# Design review: a minibinder for a HigA antidote protein

The target is the addiction module antidote protein, HigA family, from Burkholderiales.

Target sequence: MFKNGMRPIHPGEILVEDYIKPMGVSVRAVSLALHVPYSRLSEITKGERGVSADTALRLERYFGSEAQGWLNLQSAYDLRIAEMSAGKAIAKAIKPLASTT

Starting binder sequence: SEELQRRALDYRAKKKVYTMLVAEYERMRARQGQLTPPDQFFFEYLQRKLAEAERLLAEVLAML

Here is the predicted structure of the unmutated complex.
Amino acid sequence: MFKNGMRPIHPGEILVEDYIKPMGVSVRAVSLALHVPYSRLSEITKGERGVSADTALRLERYFGSEAQGWLNLQSAYDLRIAEMSAGKAIAKAIKPLASTT
Amino acid sequence: SEELQRRALDYRAKKKVYTMLVAEYERMRARQGQLTPPDQFFFEYLQRKLAEAERLLAEVLAML
């Protein structure tokens, strides 16, 4: 039934591992550069807050990473969380159109 | 072997994420004809991260 045992990967993990750490910047320096509250960025890096479209555009401007990439990461995370919490119930309740006749 | 299975799940998840990011840069290149030098550099960085996740996954699976 569940083919995917992967843990959900929050976009904040990608931000830390692939941007902040390699570039040697602090979370506070990034929050200042993005013109966002420190708490917003700090919570994102801790996986406590999602990357909004507004934040994605700011990240694109500052780091050069495409905003759509951030939104795709967030959507993939949200989908994985929903699969873990409701996936079995959804599969039980809803019949695929292709299997109904 | 719980630790090995946990590592395999982690590497599979990273592989999926980096595959998505690489695909985003490939689409950007298709739209623009080429990537800017900074985008090309990061695209190559992402490709290395994907290869690393694939290698680590293969190593863990060989131990299971």

Every structure and effect on binding described here comes from computational prediction rather than measurement.

## 1. D39Q and L46F

In the binder's second helix, D39 only grazes target G64, and L46 has no consistent partner. With D39Q and L46F, predicted affinity rises, and this candidate becomes the parent sequence. Q39 hydrogen-bonds to the backbone of target G64, F46 rests against target D18 and Y19, and binder F42 reaches target M23. Either mutation could account for the gain.

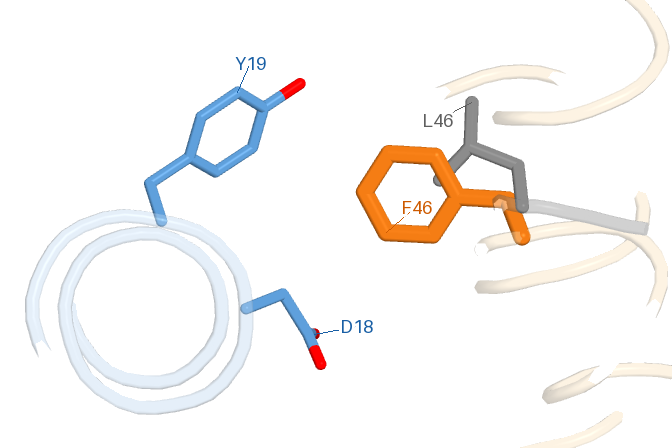
L46F beside target D18 and Y19, with the old side chain in gray, the new one in orange and target residues in blue. Dashes in these pictures mark polar contacts in a single prediction; some don't hold up in repeat predictions, and the text doesn't count them.

## 2. V17Y and Y25S

In the first helix, binder V17 lies against target I9 and I14, while Y25 hydrogen-bonds to target Y19. Compared with the parent sequence, the V17Y and Y25S candidate is predicted to bind far more weakly. No reliable bound arrangement emerges, so crowding at position 17 and loss of the hydrogen bond remain only possible causes.

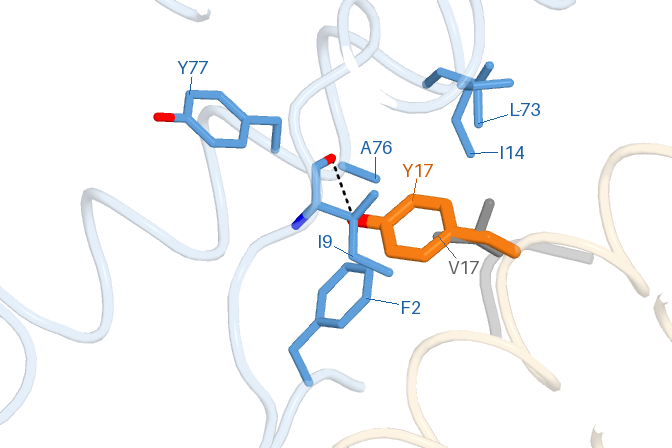
V17Y with target I9, I14, L73 and their neighbors.

## 3. K14A

Binder K14, in the first helix, touches target I9 and forms a salt bridge with E13, but sits near the similarly charged R7. With K14A introduced, computed affinity falls. Alanine only brushes I9, suggesting that the lost salt bridge and packing outweigh any relief from repulsion.

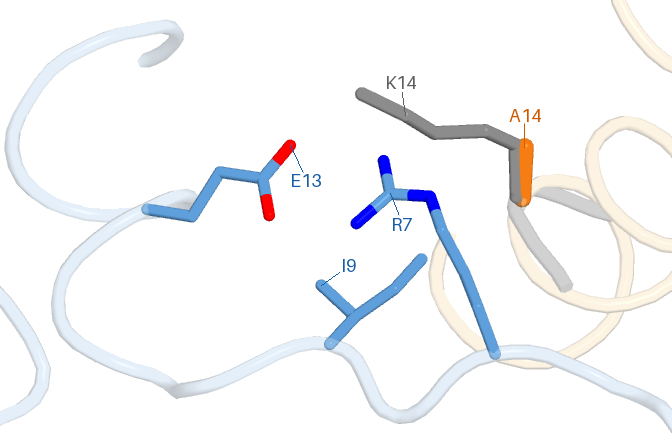
K14A with target R7, I9 and E13.

## 4. A13H

The methyl group of binder A13, in the first helix, nestles against target M6 and I9. Following A13H, the binder is expected to bind much more weakly. It cannot be placed on the target with confidence, perhaps because an imidazole ring needs more room than this site offers.

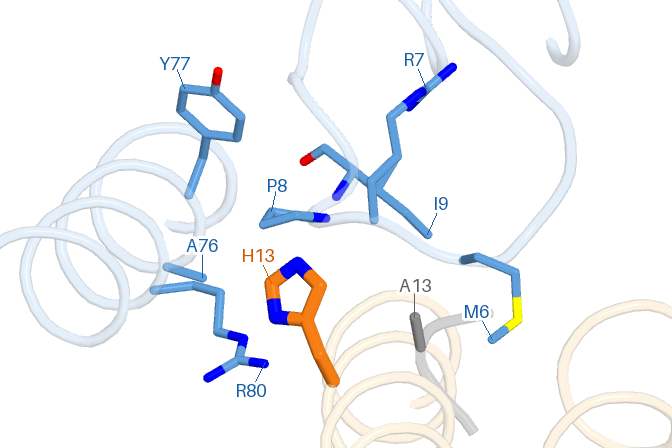
A13H with target M6, R7, I9 and surrounding residues.

## 5. Y45H

Binder Y45, in the second helix, leans on target D18 and hydrogen-bonds to it. The Y45H candidate performs far better in the prediction than the parent sequence and replaces it. Histidine keeps both interactions, so its own contacts do not explain the gain. The smaller ring may let the helices settle differently: binder F41 now meets target P22 and M23, and binder Y18 meets target I14, while binder K14 leaves target I9 and E13.

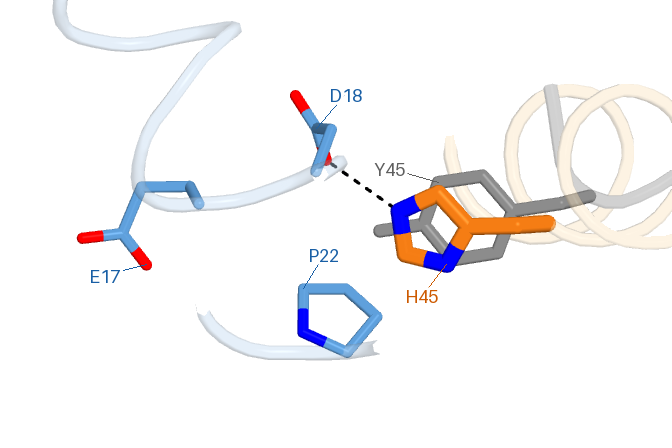
Y45H with target E17, D18 and P22.

## 6. F42Q

Binder F42, in the second helix, sits among target Y19, M23 and F63. When F42Q modifies the binder, predicted affinity falls. Glutamine keeps Y19 and hydrogen-bonds to the backbone of target D18, but loses M23 and F63. A polar bond seems a poor trade for that hydrophobic coverage.

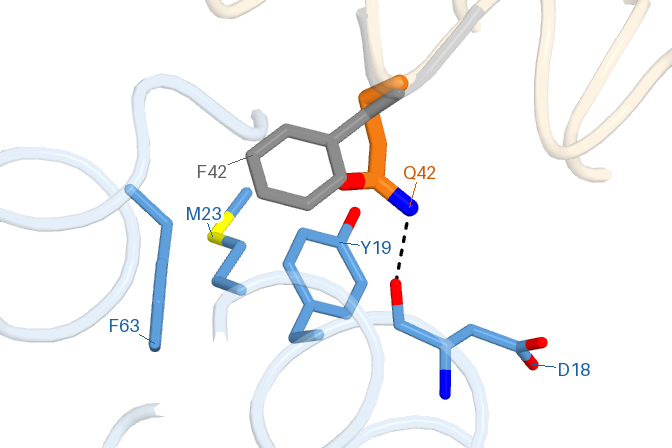
F42Q with target D18, Y19, M23 and F63.

## 7. F42Y

F42Y adds a hydroxyl to the same binder ring, which spans target Y19, M23 and F63. Set against the parent sequence, this candidate shows weaker modelled binding. Tyrosine retains Y19 and F63, but both it and binder F41 lose target M23, and binder F46 loses target I14. The hydroxyl probably shifts the whole cluster.

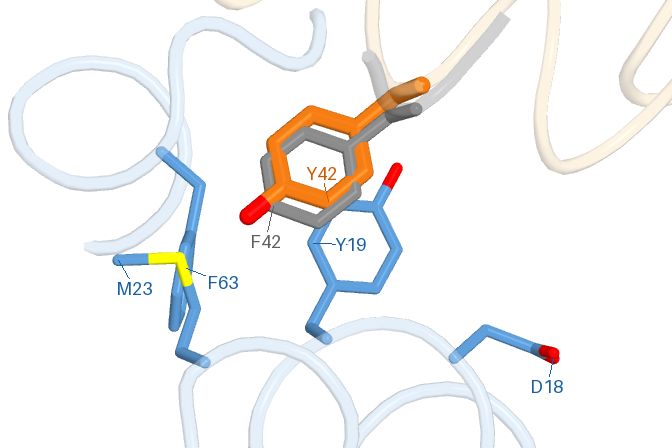
F42Y with target D18, Y19, M23 and F63.

## 8. P38L

Binder P38, near the start of the second helix, makes only glancing contact with target F63. With P38L in place, predicted affinity rises, and the mutation joins the parent sequence. Leucine reaches target M23 and F63, plausibly extending the hydrophobic cluster around binder F42.

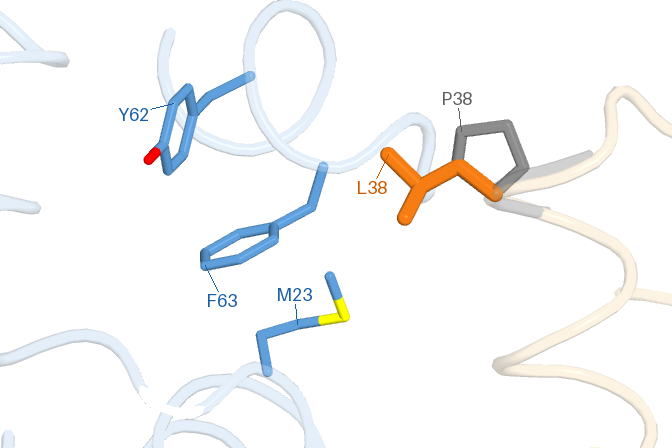
P38L with target M23, Y62 and F63.

## 9. L38A and F41N

Binder L38 covers target M23 and F63, and F41, a turn along, covers target P22 and M23. Following L38A and F41N, the binder is predicted to bind much more weakly. Neither replacement holds a contact, and binder F42 loses target F63. Stripping away nonpolar surface is the likely cause, though the two effects cannot be separated.

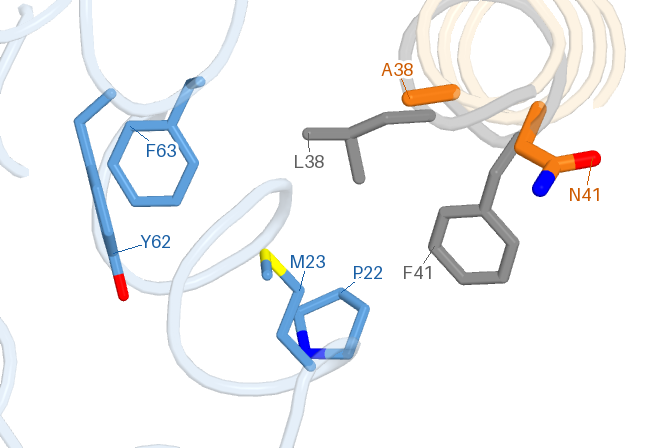
L38A and F41N with target P22, M23, Y62 and F63.

## 10. K49F

Binder K49, in the second helix, forms a salt bridge with target D18. The K49F candidate is computed to perform far worse than the parent sequence. Phenylalanine scarcely reaches D18 and offers its carboxylate no opposite charge, which probably explains the drop.

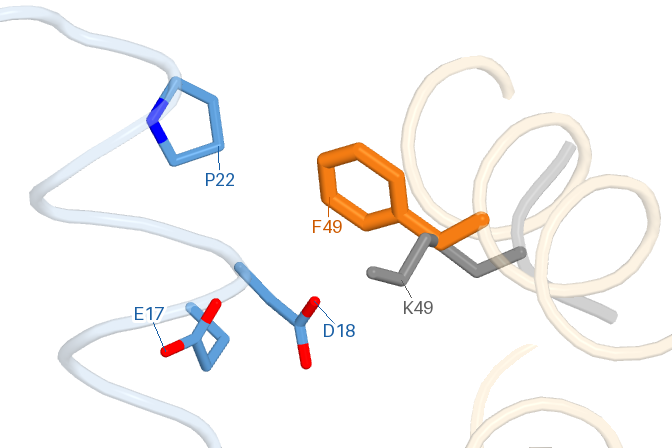
K49F with target E17, D18 and P22.

## 11. F42I

The flat ring of binder F42 contacts target Y19, M23 and F63. Modified by F42I, the binder loses predicted affinity sharply. Isoleucine holds Y19 and M23 but misses F63, and a new hydrogen bond from binder H45 to the backbone of target E17 does not compensate. The site appears to need shape and reach as well as hydrophobicity.

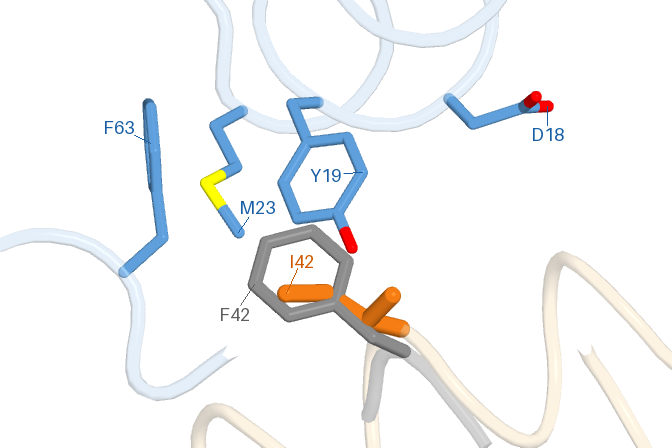
F42I with target D18, Y19, M23 and F63.

## 12. M28F

Binder M28, late in the first helix, lies along target E66. Relative to the parent sequence, the M28F candidate has far weaker predicted binding. Phenylalanine still touches E66, while binder L21 loses target I14. These contacts hardly explain so large a drop, although a rigid ring may fit less easily than flexible methionine.

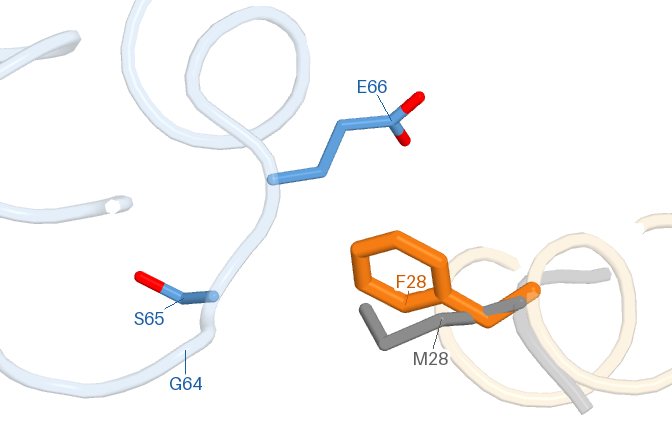
M28F with target G64, S65 and E66.

## 13. K16I and H45R

Binder K16, in the first helix, skims target M6, while H45 touches target P22 and hydrogen-bonds to D18. With K16I and H45R introduced, computed affinity holds steady, and the parent sequence stays. I16 settles onto target M6, and R45 forms a salt bridge with target D18 and a hydrogen bond to the E17 backbone. The added contacts may contribute little, or the mutations may offset each other.

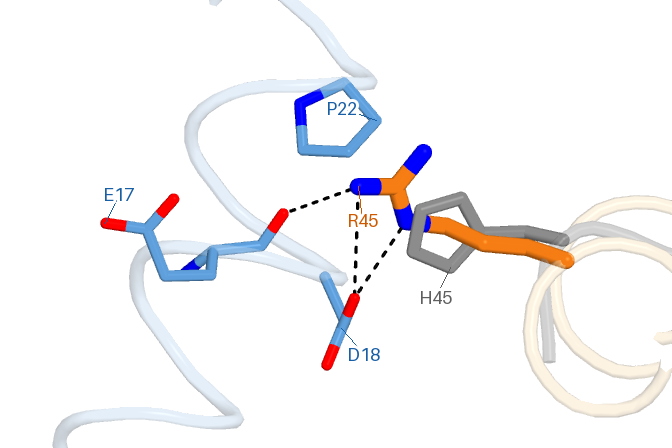
H45R with target E17, D18 and P22.

## 14. Y18L

Binder Y18, in the first helix, touches target I14 and hydrogen-bonds to target D18. Following Y18L, the binder is expected to bind about as strongly as before, and the mutation is not kept. Leucine has no lasting contact, although binder K14 regains target I9. The tyrosine may be dispensable because binder H45 and K49 also engage target D18.

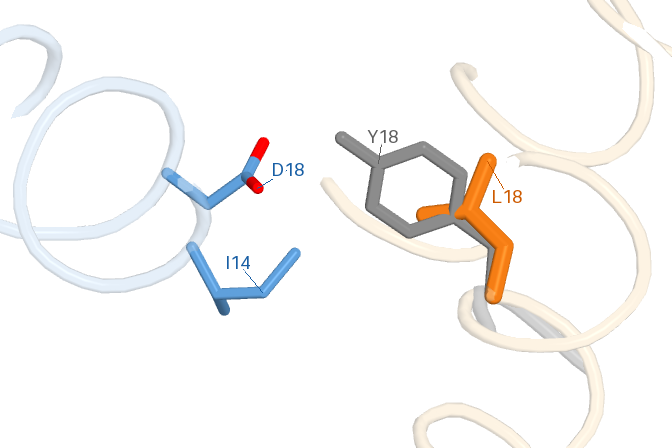
Y18L with target I14 and D18.

## 15. D10Y

Binder D10, in the first helix, forms a salt bridge with target R7. The D10Y candidate is predicted to perform worse than the parent sequence. Tyrosine instead touches target I9 and hydrogen-bonds to E13, apparently too little to replace the charge pair.

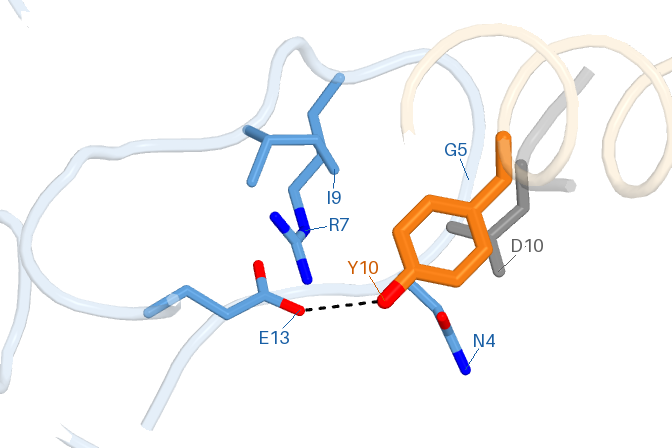
D10Y with target R7, I9, E13 and nearby residues.

## 16. R31K

Binder R31, near the end of the first helix, pairs with target E66 in a salt bridge. When R31K modifies the binder, modelled affinity is about unchanged, and arginine stays in the parent sequence. Lysine makes the same bridge, suggesting that either positive side chain serves.

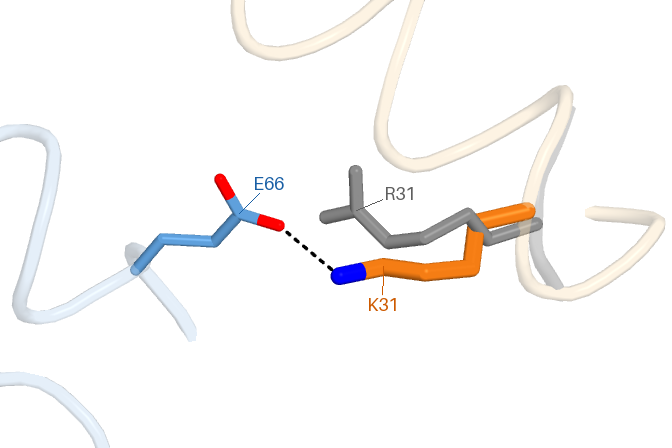
R31K with target E66.

## 17. A13I

In the current parent sequence, binder A13 rests on target I9. By comparison, the A13I candidate is predicted to bind far more weakly. Isoleucine touches both target M6 and I9, so lost packing at this position is not the explanation. Together with A13H, the result suggests that extra bulk prevents a close approach of the helix.

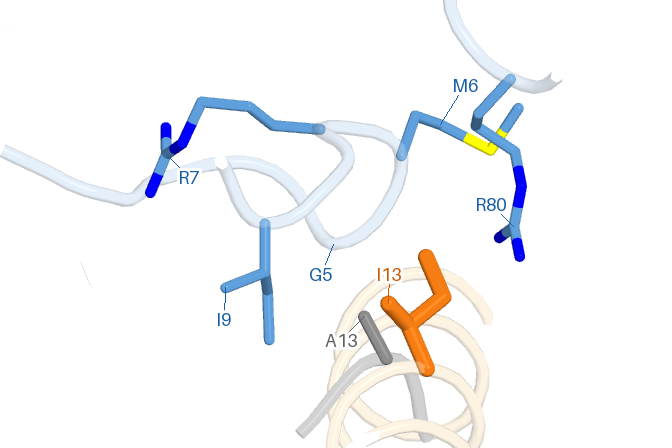
A13I with target G5, M6, R7, I9 and R80.

## 18. L9A

Binder L9, in the first helix, lies against G5 and M6 in the target's N-terminal loop. With L9A introduced, predicted affinity rises, and this candidate becomes the parent sequence. A9 touches target F2 and M6, and its backbone hydrogen-bonds to that of target R7. Binder A13 and K16 also gain contact with target R7 and M6, respectively. The shorter side chain probably lets the loop draw closer.

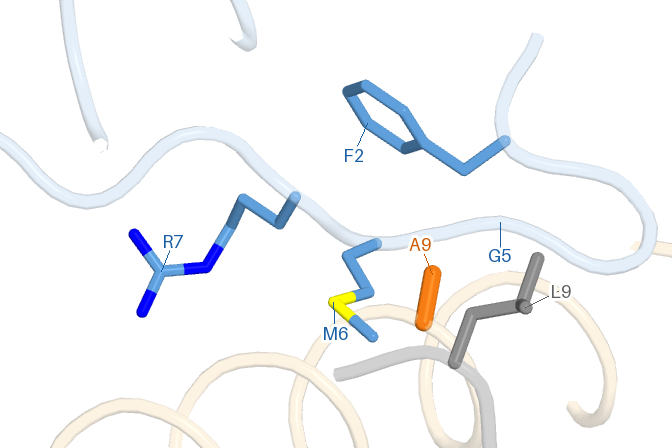
L9A with target F2, G5, M6 and R7.

## What the target wants from a binder

Candidate 18 is the best overall. It carries L9A, P38L, D39Q, Y45H and L46F, has a confidently modelled interface, and is predicted to bind far better than the starting design.

Final sequence: SEELQRRAADYRAKKKVYTMLVAEYERMRARQGQLTPLQQFFFEHFQRKLAEAERLLAEVLAML

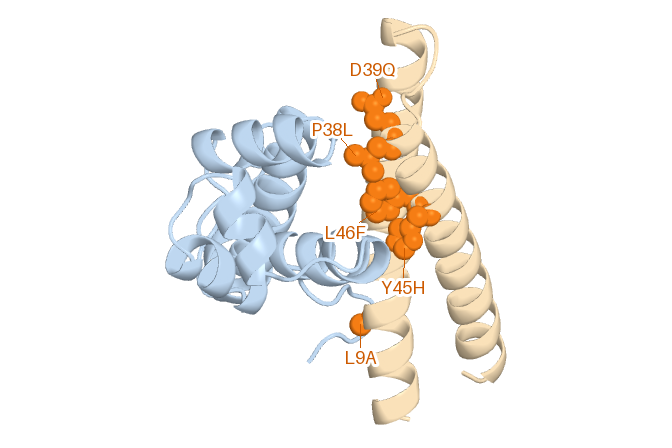
The final complex, with the target in pale blue, the binder in pale orange and side chains that differ from the start as orange spheres.

The predictions favor a hydrophobic face on the binder's second helix, with L38, F41, F42 and F46 covering target Y19, P22, M23 and F63. At position 42, phenylalanine outperforms glutamine, tyrosine and isoleucine. Support for F41, F46 and the backbone-binding Q39 comes only from paired mutations.

Around this face, they favor polar partners: binder H45 and K49 for target D18, and binder D10 for target R7. Binder positions 18 and 31 appear more forgiving, accepting leucine and lysine, respectively.

Beside the target's N-terminal loop, the predictions favor alanine at binder positions 9 and 13. They also support keeping methionine at 28 and, on paired evidence, V17 and Y25. They argue against adding bulk near that loop, making the hydrophobic face polar, or trading a salt bridge for an aromatic ring.